The target is the urease beta subunit of Mycobacterium bovis: MIPGEIFYGSGDIEMNAAALSRLQMRIINAGDRPVQVGSHVHLPQANRALSFDRATAHGYRLDIPAATAVRFEPGIPQIVGLVPLGGRREVPGLTLNPPGRLDR

The starting binder is a nanobody: EVKLVESGGGLVQPGGSLRLSCAASGFTVSRYVVGWYRQTPGKQRDLVADIVGVSDTRYGDSVKGRFTISRDNTKNTVYLQMNSLKPEDTAVYYCARLDVTRGRESYYWGQGTQVTVSS

The site centers on target strand residues L23 to R26 and I79 to G81, with D63 in a nearby loop. The binder's CDR1 loop lies along target S21 to Q24, CDR2 surrounds target R26, and CDR3 reaches target Q24, D63 and I79 to G81. Numbering runs sequentially along each chain, not by an antibody scheme. Every structure and outcome here is a model's prediction, not a measurement.

What does D56S do in the binder's CDR2? It is predicted to be neutral, so the starting design remains the running best. The aspartate's salt bridge with target R26 gives way to hydrogen bonds with the same residue, apparently an even trade.

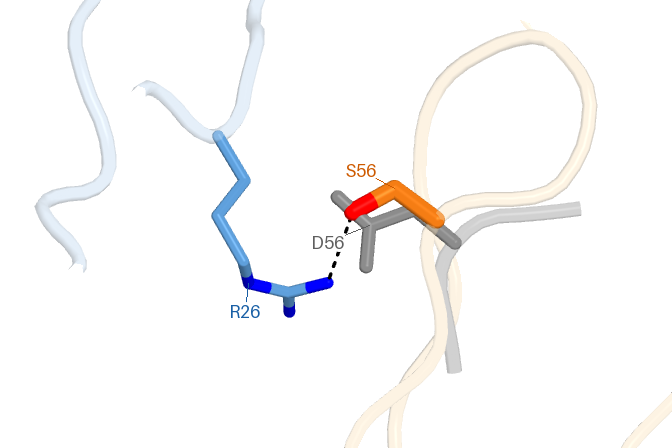
Binder D56S beside target R26, with the old side chain gray, the new one orange and the target blue. Here and below, any dashes link polar atoms that lie close in one sampled model; the discussion ignores those that don't recur across predictions.

How does R31Y fare in CDR1? Computed binding goes down, and the substitution is dropped. Tyrosine still rests against target L23 and keeps the backbone pairing with Q24, but loses arginine's hydrogen bonds to the backbone of target S21 and R22. Those bonds seem to be worth more than the ring's packing.

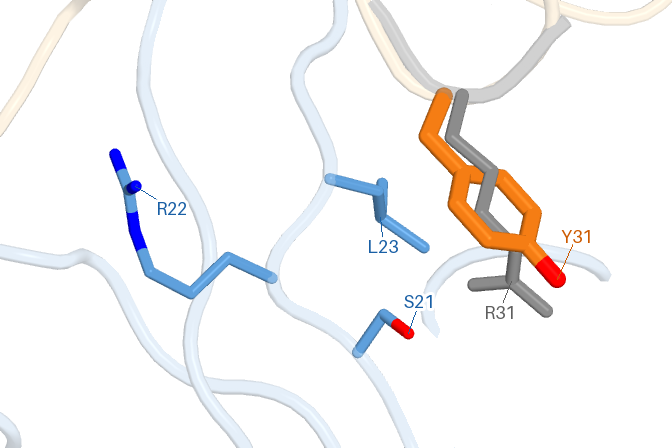
R31Y with target S21, R22 and L23, the old binder overlaid on the new pose.

What if V52A and R58N in CDR2 join T101V in CDR3? Computed binding hardly moves, and none is kept. Removing binder R58 relieves a like-charge pairing with target R26, but alanine barely reaches that arginine, and valine gives up threonine's hydrogen bond to target R22. Gains and losses may cancel.

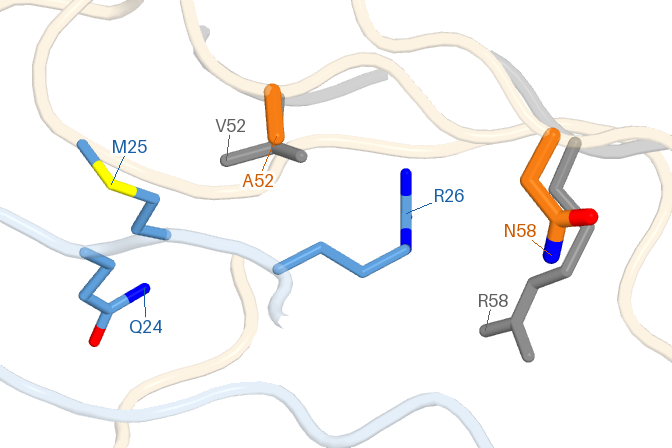
V52A and R58N near target Q24, M25 and R26.

And R58A with T101V and E105I? This set is computed to be unfavorable and is discarded. Binder I105 finds new contacts with target I2 and F7, while the hydrogen bond to target R22 disappears and binder V100 loses its hold on target Q24. No one substitution can be blamed.

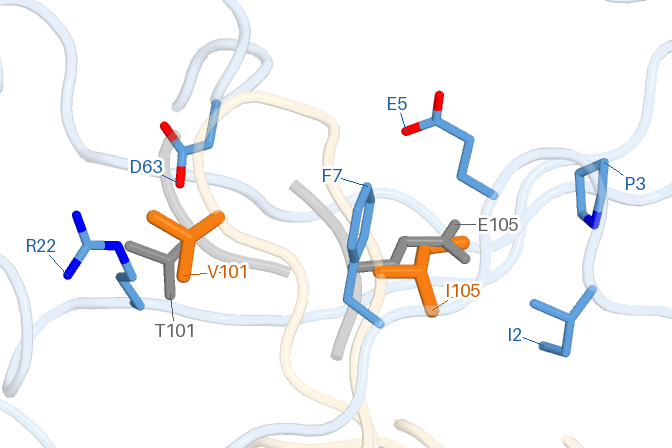
E105I and T101V with target I2, F7, R22 and D63, the old binder overlaid on the new pose.

What comes of R31S, T57Y and L98Y, one in each CDR? The trial is predicted to be strongly deleterious, and the running best stands. Of arginine's contacts, serine retains only the backbone pairing with target Q24. The tyrosines touch much the same residues as their predecessors, but binder V100 stops packing against target Q24, V80 and G81.

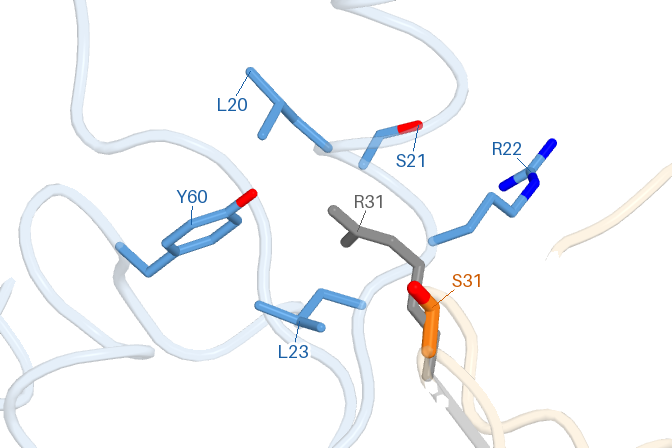
R31S among target L20 to L23 and Y60.

How about V54K in CDR2? It is expected to help slightly and enters the running best. Valine has no steady target contact, and lysine only grazes target D53. Their opposite charges may attract, though so faint a contact explains little.

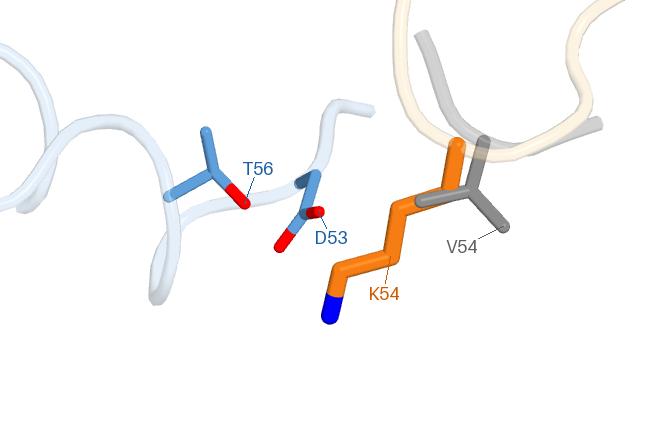
V54K near target D53 and T56.

With K54 in place, what do R31M and Y32H do in CDR1? Computed binding goes down sharply, and both are dropped. In the running best, binder R31 hydrogen-bonds to target Y60 and the backbone of L20 to R22, while binder Y32 leans on target Q24. The variant cannot be placed reliably, so its contacts are unknown, but methionine's side chain cannot donate such bonds.

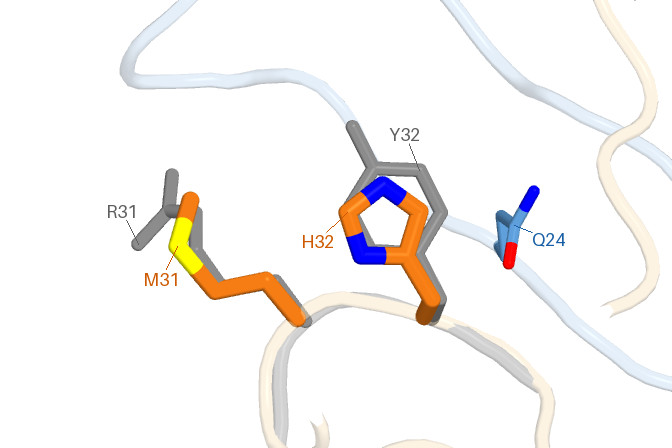
R31M and Y32H with target Q24, the old binder overlaid on the new pose.

What about R31H, V33I and L98N together? They are expected to hurt badly and are not carried forward. Histidine keeps a hydrogen bond to the backbone of target R22 but loses those to L20, S21 and Y60. Binder I33 still meets target I79, whereas polar N98 gives up leucine's packing there. Either loss could contribute.

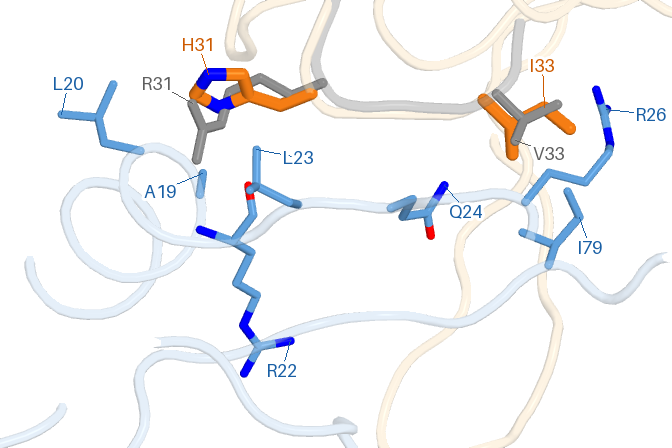
R31H and V33I with target L20, R22, L23, Q24 and I79.

How does CDR2 respond to V52N alone? The design is predicted to bind far more weakly, so valine stays. It lies against target R26, and a polar amide may be a poor partner for that arginine's hydrocarbon stem. This is only an inference, since the variant's placement is too uncertain to read.

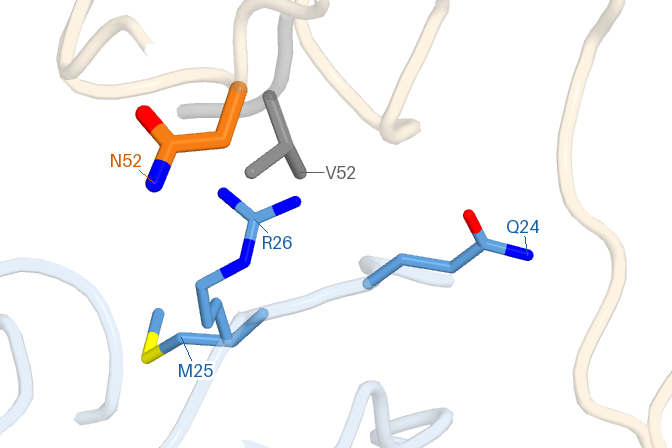
V52N beside target Q24, M25 and R26.

What follows from pairing V33L in CDR1 with R58D in CDR2? Computed binding goes up, and both join the running best. Leucine maintains the contact with target I79, and aspartate removes a positive charge near target R26 while scarcely touching it. The binder shifts, bringing its V52 against target Q24. Better fit, less repulsion or both could be responsible.

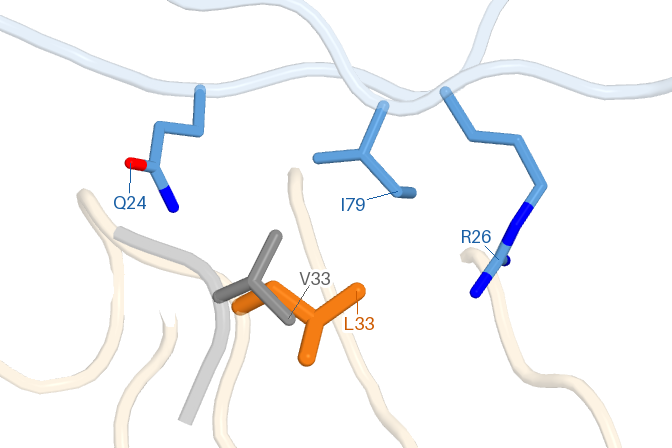
V33L with target Q24, R26 and I79.

What does one extra carbon do, with V100I in CDR3? The prediction is neutral, leaving the running best unchanged. In a shifted pose, isoleucine adds target I79 to its contacts with V80 and G81, but loses valine's packing and backbone hydrogen bond with target Q24.

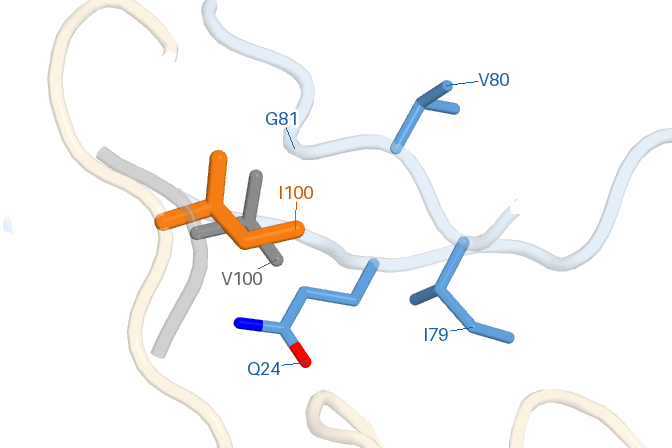
V100I with target Q24, I79, V80 and G81.

What happens when D56S and V100I come with E105Y? The trio is predicted to be slightly beneficial and becomes the running best. Binder S56 hydrogen-bonds to target R26, and binder I100 spans target Q24 and I79 to G81 as the pose adjusts. Where glutamate merely brushes target I79, tyrosine bonds to its backbone and lies against both it and target P99. The earlier neutral results for D56S and V100I point toward the tyrosine, though it is not tested alone.

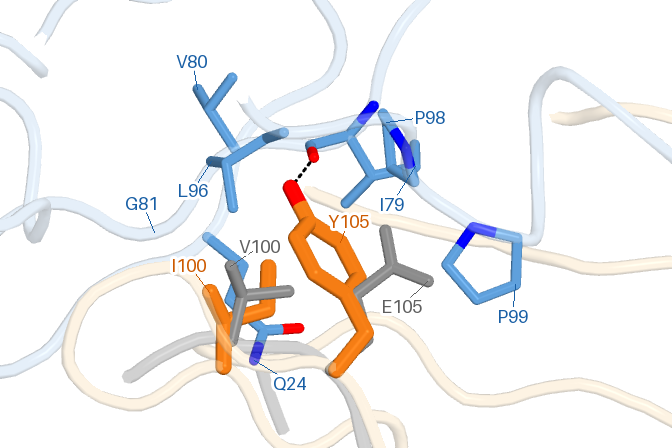
V100I and E105Y with target Q24, I79 to G81 and P99, the old binder overlaid on the new pose.

How do S56D and D58Y fare in CDR2? The pair is computed to be unfavorable and is set aside. Binder D56 regains its salt bridge with target R26, and binder Y58 engages target R101. Added contacts do not explain the decline, though binder R102 now sits near target R88, a possible source of repulsion.

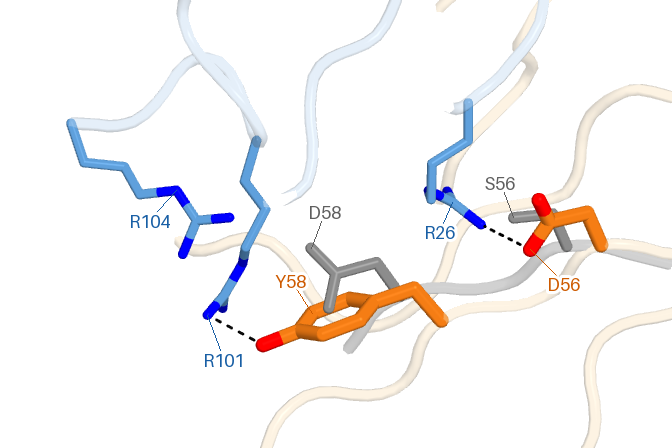
S56D and D58Y with target R26, R101 and R104.

What of D58A in CDR2 with Y107L in CDR3? Computed binding stays about level, and neither is adopted. Position 58 only skims target R26 with either side chain, and leucine loses tyrosine's faint touch on target G100. The pose shifts, but a negative charge at binder position 58 appears dispensable.

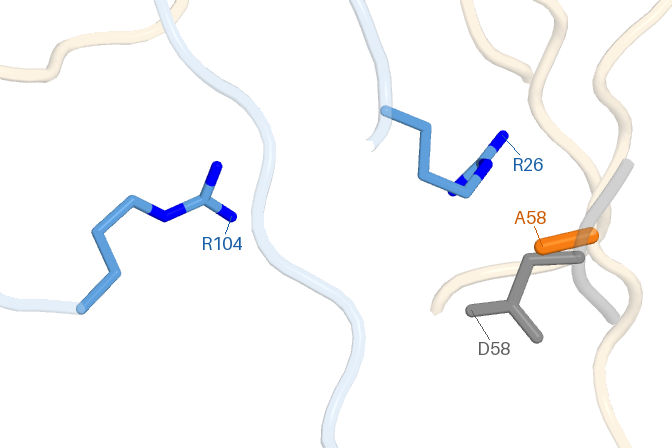
D58A near target R26 and R104.

Where do I100V and Y105E take the design? It is predicted to bind more weakly, so both are rejected. Valine keeps target V80 and G81 but loses Q24 and I79. Glutamate leaves target I79 and P99 for M1 as the binder moves. This suggests that the larger pair helps seat CDR3, without separating their roles.

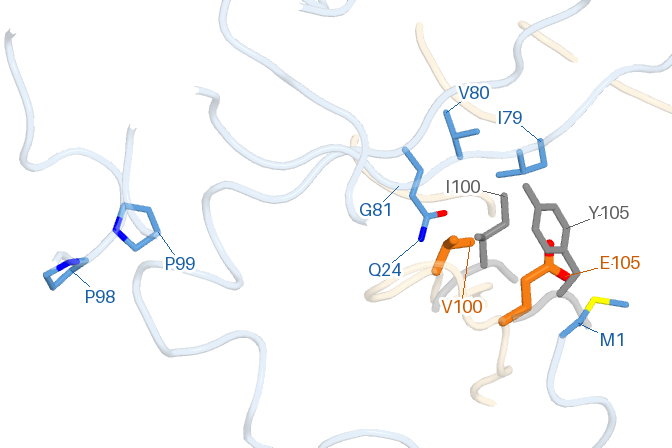
I100V and Y105E with target M1, Q24, I79 to G81 and P99, the old binder overlaid on the new pose.

The overall best carries V33L, V54K, D56S, R58D, V100I and E105Y. It has a confidently modelled interface and is predicted to bind far more tightly than the start: EVKLVESGGGLVQPGGSLRLSCAASGFTVSRYLVGWYRQTPGKQRDLVADIVGKSSTDYGDSVKGRFTISRDNTKNTVYLQMNSLKPEDTAVYYCARLDITRGRYSYYWGQGTQVTVSS

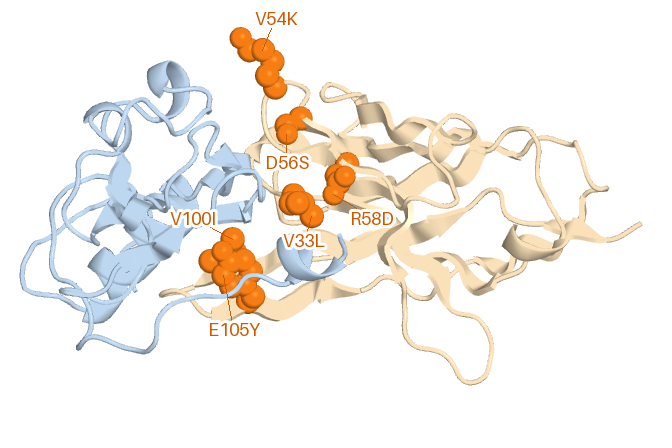
The whole complex, with the target pale blue, the binder pale orange and side chains that differ from the start as orange spheres.

Against this target, the predictions favor arginine at binder position 31, donating hydrogen bonds to target Y60 and the backbone of S21 and R22. Every design that replaces it fares worse. They also favor a hydrophobic cluster around target I79, built from binder L33, L98 and I100, with Y105 adding a ring and a hydrogen bond. Backbone hydrogen bonds with target Q24 and D63 support this arrangement, and binder R102 forms a salt bridge with target E90.

Around target R26, the favored binder keeps the D50 salt bridge, a small nonpolar residue at 52, and serine or aspartate at 56. Lysine at 54 offers a slight predicted gain, and removing the positive charge at 58 may help, though that change is never isolated. The predictions argue against asparagine at 52, against combinations that thin the packing on target I79 to G81, and against assuming that a new contact is an improvement.